Student: The target is a PqqD family chaperone from lasso peptide biosynthesis, and the binder is a nanobody. Where do they meet?

Target: MLKPSPHVVLTKSQDAAVLLDKRSGSYYRLNPLAVAVYEGLAAGTSQEAVVEELQARFPDARERIEGDVARLIASLRSARLLADA

Starting nanobody: QVQLVESGGGLVQTGDSLRLSCAASGRTSSIYIMGWFRQAPGKERELVAAIDRDGSFTYYADFAKGRFTISRDNAKNMLYLRMSSLKPEDTAVYYCAASRSELISSRPEDWNYWGQGTQVTVSS

The predicted pose of the binder on its target:
Amino acid sequence: MLKPSPHVVLTKSQDAAVLLDKRSGSYYRLNPLAVAVYEGLAAGTSQEAVVEELQARFPDARERIEGDVARLIASLRSARLLADA
Amino acid sequence: QVQLVESGGGLVQTGDSLRLSCAASGRTSSIYIMGWFRQAPGKERELVAAIDRDGSFTYYADFAKGRFTISRDNAKNMLYLRMSSLKPEDTAVYYCAASRSELISSRPEDWNYWGQGTQVTVSS
């Protein structure tokens, strides 16, 4: 199960979301899909459940959502913003 | 593979404006984010500005806000950085960079493609 890394802080405003890695000072500006995925995982939702929830919200994009989420999670893991629980 | 080539650097005076250009070629369809980094002598490479594929999602470092504008022309595969009100502390090599990730990362290591850089020197 994936969860946010403990040294990472999310700051959101009306039009922006930034993850800060408190150990290195590196930061990451997230687009809206990335925010939705990150927050779902932070709340304890599985990757599979996040995909299903997004597919329900965006039925026209249903076929590509699983791939988009998988690619985004790979990016977050590569940046060490997610860890295995 | 993607190749990035910067141009437009040079020697200018405090208060001047300058526009940097970056031409992208190759398999550019895999690029989500493009941006500019800069590196002053003795300093680490730092993110200046970034922009997503359709131009709706942008980032500017604090030192760039209000002075620099990033833009992208996908028909021409061009990225631009318009710099105004230039200061001596803006002196650096400016690098064009591109990423296959949807994240705009401050870490140079997270960016997949790099140009060779263009020198900007701002005299007092």
């Amino acid at each position: 199960m994936l969860k946010p890394s403990p040294h990472v802080v999310l700051t959101k405003s009306q039009d922006a979301a930034v993850l800060l890695d408190k150990r290195s000072g590196s930061y990451y500006r997230l687009n809206p899909l990335a925010v939705a995925v990150y927050e779902g995982l932070a709340a304890g939702t599985s990757q599979e459940a996040v995909v299903e929830e997004l597919q329900a919200r965006f039925p026209d994009a249903r076929e590509r959502i699983e791939g988009d989420v998988a690619r985004l999670i790979a990016s977050l893991r590569s940046a060490r913003l997610l860890a295995d629980a | 593979q993607v190749q990035l080539v910067e141009s437009g650097g040079g020697l200018v005076q405090t208060g001047d404006s300058l526009r940097l250009s970056c031409a992208a070629s190759g398999r550019t369809s895999s690029i989500y984010i493009m941006g500019w980094f800069r590196q002053a002598p003795g300093k680490e490479r730092e993110l200046v500005a970034a922009i997503d594929r359709d131009g709706s999602f942008t980032y500017y470092a604090d030192f760039a806000k209000g002075r620099f504008t990033i833009s992208r022309d996908n028909a021409k595969n061009m990225l631009y950085l318009r710099m105004s009100s230039l200061k001596p502390e803006d002196t650096a090599v400016y690098y064009c960079a591109a990423s296959r990730s949807e994240l705009i990362s401050s870490r140079p290591e997270d960016w997949n493609y790099w140009g060779q850089g263009t020198q900007v020197t701002v005299s007092s």

Tutor: The site combines a target strand, including Y27, Y28 and R29, with a helix bearing R71, S75 and L76. The binder's CDR3 pairs its backbone with the strand and reaches across to the helix. CDR2 also meets the strand, and CDR1 touches the helix. Numbering runs sequentially along each chain, without an antibody scheme. All structures and outcomes here come from computational prediction, not laboratory measurement.

Student: Let's call the best design so far the parent. What do the swaps Y32M, I104R and D110Y do to it?

Tutor: Together they are predicted to be very harmful. In the parent, Y32 hydrogen-bonds to target R71, and I104 pairs backbones with target R29 while resting against it. The mutant has no reliable placement. An arginine beside R29 may be repelled, but the swaps cannot be judged separately.

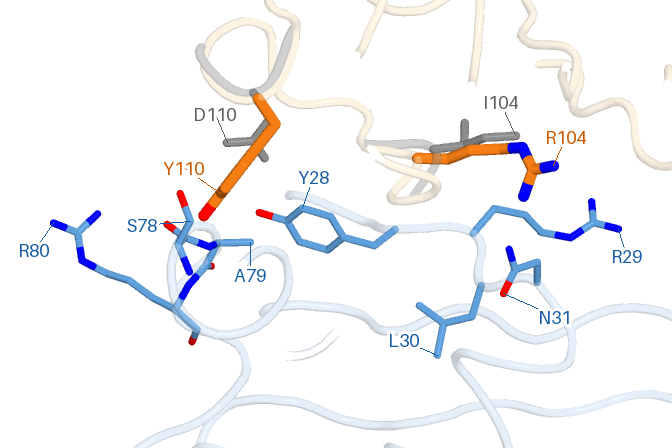
I104R and D110Y overlaid on the parent's pose near target Y28, R29 and A79, with old side chains gray, new ones orange and target residues blue. Here and below, any dashes link polar atoms that lie close in one sampled model; only those that persist from model to model count as bonds in the text.

Student: What about S101L, in CDR3?

Tutor: It is predicted to be very helpful, and this mutant becomes the parent. Serine hydrogen-bonds to target S75, whereas leucine lies against it. Binder E102 gains a backbone hydrogen bond to S75, and binder L103 now reaches target Y28. A larger nonpolar side chain probably seats the loop better on the helix.

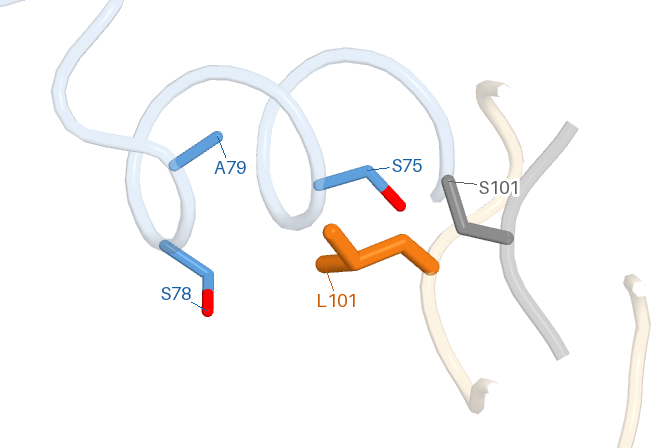
S101L beside target S75, S78 and A79.

Student: And L101I with L103K?

Tutor: That pair is predicted to be severely harmful. The parent's L101 touches target S75, and its L103 nestles among Y28, S75 and L76. No dependable arrangement emerges for the mutant. Burying a lysine's charge in that largely nonpolar patch is a likely cost, though the branching of isoleucine could also matter.

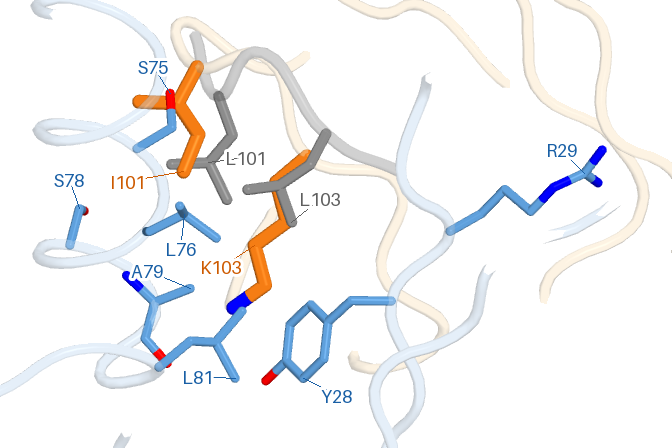
L103K and L101I overlaid on the parent's pose near target Y28, S75 and L76.

Student: How does D110N fare?

Tutor: The swap is predicted to be harmful, so D110 stays. Aspartate only grazes target Y28, while asparagine leans on it and forms a hydrogen bond. Those added contacts don't explain the result. The negative charge may matter in some other way.

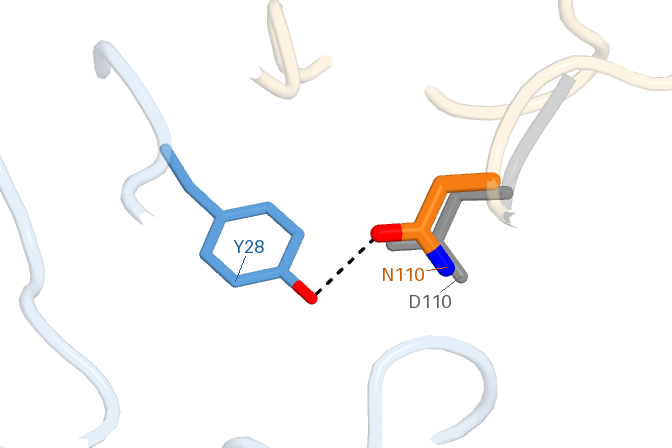
D110N beside target Y28.

Student: What happens with Y59Q and R107N?

Tutor: They are predicted to be helpful, and both carry forward. In CDR2, glutamine keeps tyrosine's contact with target Y27 but directs its hydrogen bond to R29, which it also lies against. In CDR3, R107 rests on target S26 near the positive R80, whereas asparagine just brushes S26 and Y28. Binder L103 adds contact with target L30. Either the new bond or reduced charge repulsion could contribute.

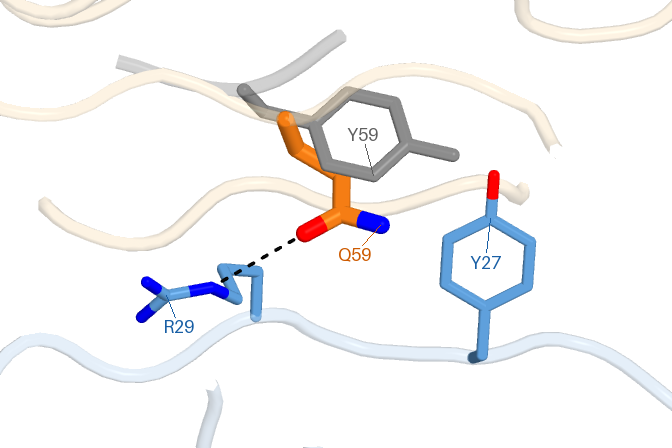
Y59Q beside target Y27 and R29.

Student: What does S106Q do to this parent?

Tutor: It is predicted to be strongly harmful. Backbone pairing with target Y27 survives, but serine's additional hydrogen bond to that backbone disappears. Binder Q59 loses its Y27 contact and R29 bond, and binder L103 leaves target L30. The longer side chain may fit poorly where the backbones run close, disturbing its neighbors.

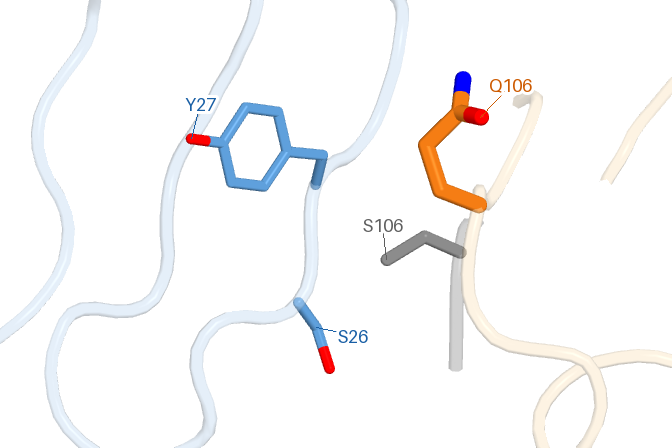
S106Q beside target S26 and Y27.

Student: And N107K?

Tutor: Lysine here is predicted to be harmful, so the parent keeps asparagine. A faint touch on target S26 and Y28 becomes firmer contact with S26, which hardly explains a loss. Restoring positive charge near target R80 is one possible cause.

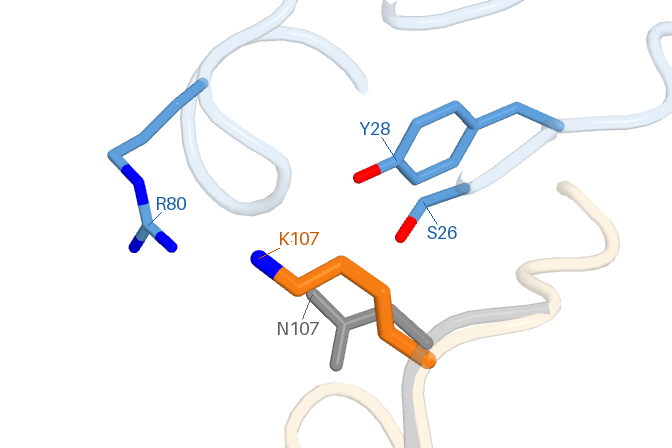
N107K with target S26, Y28 and R80.

Student: Suppose L101T, S106R and N107R come together.

Tutor: The combination is predicted to be very harmful, and its position on the target is uncertain. It shrinks the leucine covering target S75, replaces the small serine at Y27, and puts adjacent positive charges along the strand. Any of these could be responsible.

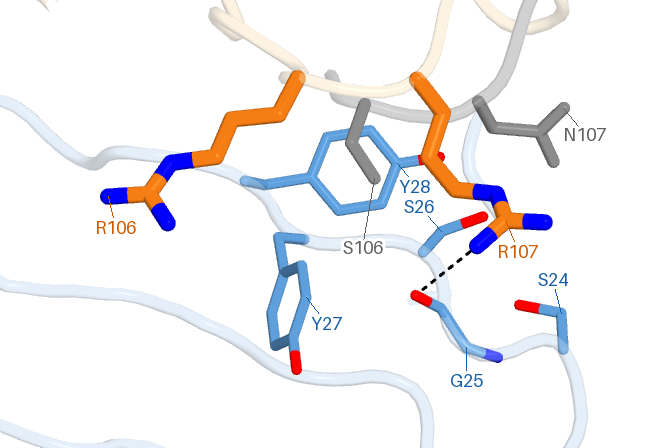
N107R and S106R near target S24 through Y28.

Student: What about L101M with S106D?

Tutor: This mutant is predicted to be very harmful. Methionine extends leucine's contact with target S75 to Y28 and A79, and aspartate retains serine's hydrogen bonds to target Y27. The contacts therefore offer no clear explanation. Stripping water from a charged aspartate might be costly, but its effect is not isolated.

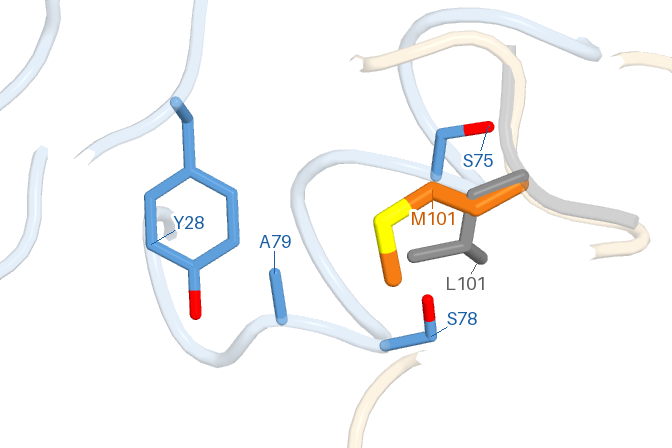
L101M with target Y28, S75, S78 and A79.

Student: How do F57H and S106F turn out?

Tutor: They are predicted to be highly harmful. The parent's F57, in CDR2, spreads over target R29, L30 and N31, while histidine reaches only N31. Binder F106 keeps the backbone pairing with target Y27 and also touches Y28, but lacks serine's hydroxyl for hydrogen bonding. Reduced coverage at 57 and crowding at 106 are both plausible.

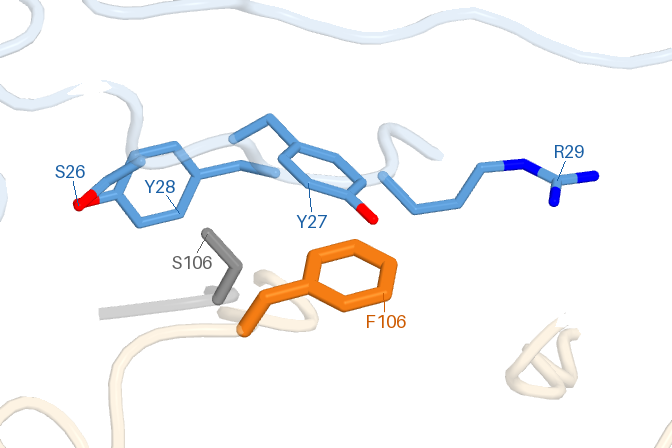
S106F along target S26 through R29.

Student: And I104S, S105Y and D110Y?

Tutor: These swaps are predicted to be very harmful, leaving no trustworthy picture of the complex. In the parent, I104 lies against target R29, S105 against Y28, and D110 skims Y28, S78 and A79. Serine removes nonpolar surface at 104, while the two tyrosines may crowd Y28.

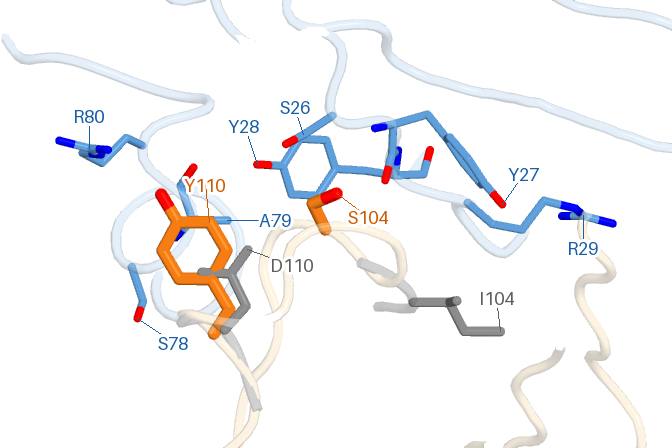
D110Y and I104S overlaid on the parent's pose near target Y28, R29, S78 and A79.

Student: What comes of Q59Y, S105A and N107K?

Tutor: The set is predicted to be helpful and becomes the parent. The restored Y59 touches and hydrogen-bonds to target R29, as glutamine does. Alanine keeps serine's contact with target Y28, and lysine settles against S26 and bonds to the backbone of S24. Binder D110 now bonds to target S26 and presses on Y28, although binder S106 loses its additional bond to Y27.

Alanine may suit the aromatic ring better than polar serine does, but no mutant isolates it. Since N107K alone is predicted to be harmful, its partners either outweigh it or change how it fits.

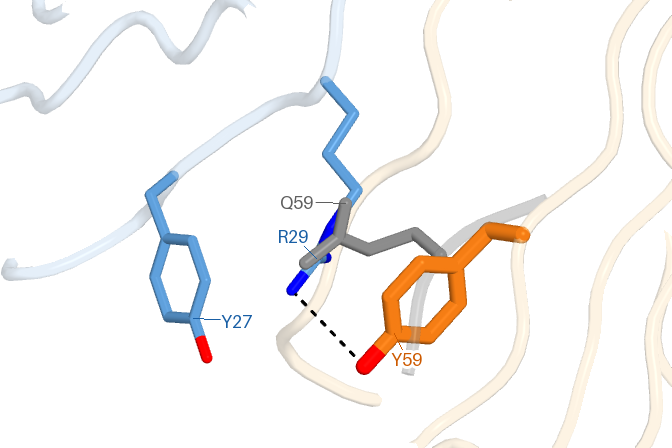
Q59Y beside target Y27 and R29.

Student: What is the effect of I104V?

Tutor: It is predicted to be harmful. Both residues pair backbones with target R29, but with valine, binder F57 loses contact with R29 and binder L103 with L30. Isoleucine's extra carbon may help support the surrounding interface.

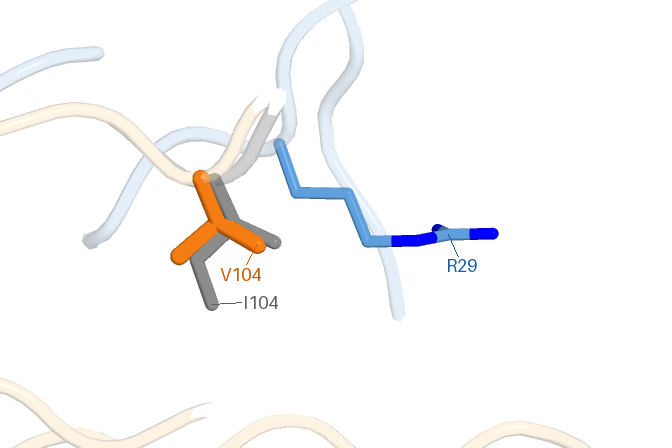
I104V beside target R29.

Student: And A105I?

Tutor: The larger residue is predicted to be harmful. Like alanine, it touches target Y28, but binder D110 loses its contact with that tyrosine. Binder S106 regains its additional bond to target Y27, evidently without compensating. Space beside Y28 seems limited.

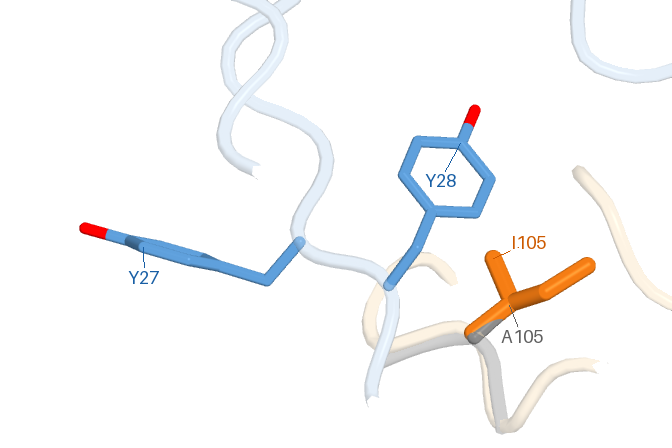
A105I beside target Y27 and Y28.

Student: How about F57D?

Tutor: That swap is predicted to be very harmful. Aspartate forms a salt bridge with target R29, but gives up the ring's broad contact with R29, L30 and N31. Binder L103 also loses target L30, and binder K107 its bond to S24. A charge pair competing with water probably cannot replace that aromatic coverage.

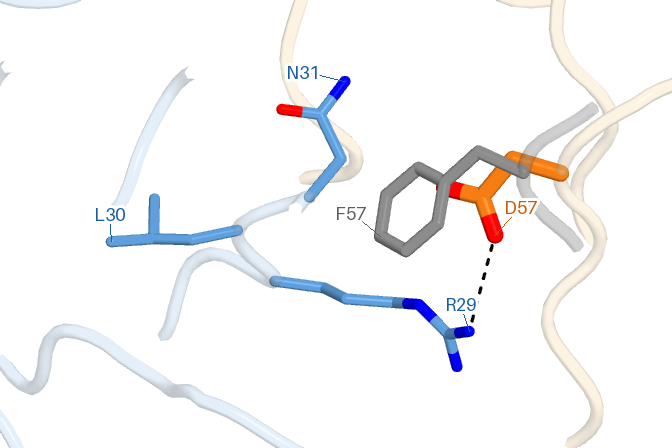
F57D with target R29, L30 and N31.

Student: What do I104Y and A105W do?

Tutor: They are predicted to be severely harmful, and the mutant cannot be placed with confidence. The parent's I104 pairs with the backbone of target R29, and its A105 fits against Y28. Two bulky rings may keep the loop from approaching the strand.

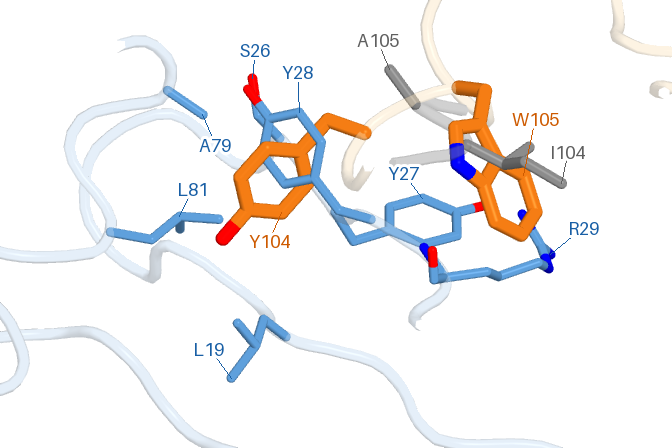
I104Y and A105W overlaid on the parent's pose near target Y27, Y28, R29 and L81.

Student: And L101S?

Tutor: Returning to serine is predicted to be harmful, so leucine stays. Serine scarcely reaches target S75, while binder L103 loses target L30 and binder D110 loses Y28. This agrees with S101L and suggests that leucine helps position the whole loop.

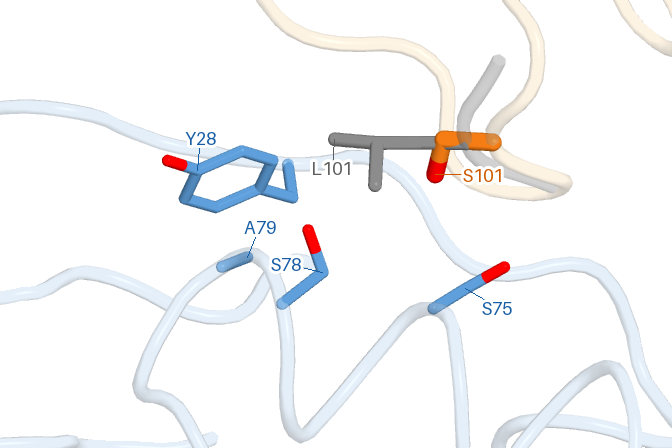
L101S with target Y28, S75, S78 and A79.

Student: Which design comes out best overall?

Tutor: The one carrying S101L, S105A and R107K relative to the start, with position 59 back at tyrosine. Together these swaps are predicted to be very helpful, and the interface is modelled with confidence.

Final nanobody: QVQLVESGGGLVQTGDSLRLSCAASGRTSSIYIMGWFRQAPGKERELVAAIDRDGSFTYYADFAKGRFTISRDNAKNMLYLRMSSLKPEDTAVYYCAASRLELIASKPEDWNYWGQGTQVTVSS

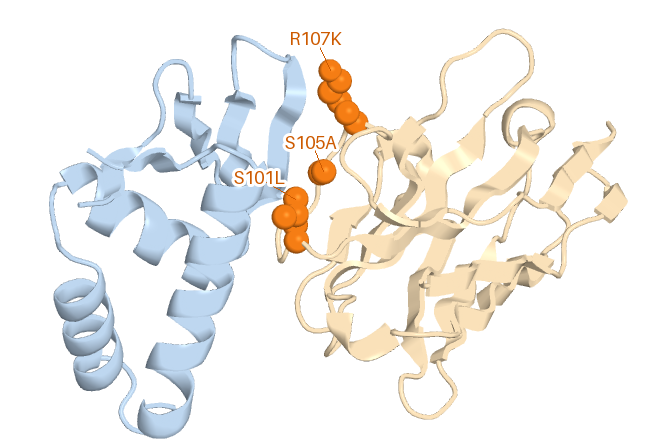
The whole final complex, with the target pale blue, the binder pale orange and side chains that differ from the start as orange spheres.

Student: So what does this target want from a binder?

Tutor: The predictions favor a CDR3 that pairs with the target strand, through the backbones of binder 104 and 106 at target R29 and Y27. They prefer isoleucine to valine at 104, a small residue such as alanine at 105, and serine at 106.

Toward the helix, they favor leucine at binder 101 against target S75. The best design also keeps L103 between strand and helix, and Y32 and E102 at target R71, the latter in a salt bridge, though none of those is varied alone. In CDR2, the predictions favor phenylalanine at 57 across target R29 to N31, while either tyrosine or glutamine at 59 can bond to R29. Aspartate is preferred to asparagine at binder 110, and lysine at 107 is supported only alongside other swaps.

They argue against bulk at binder 105 and 106, trading the ring at 57 for a charge and, less certainly, positive charges at 103 or 104. An added hydrogen bond or salt bridge does not ensure better predicted binding, so judge each swap also by the packing it preserves around it.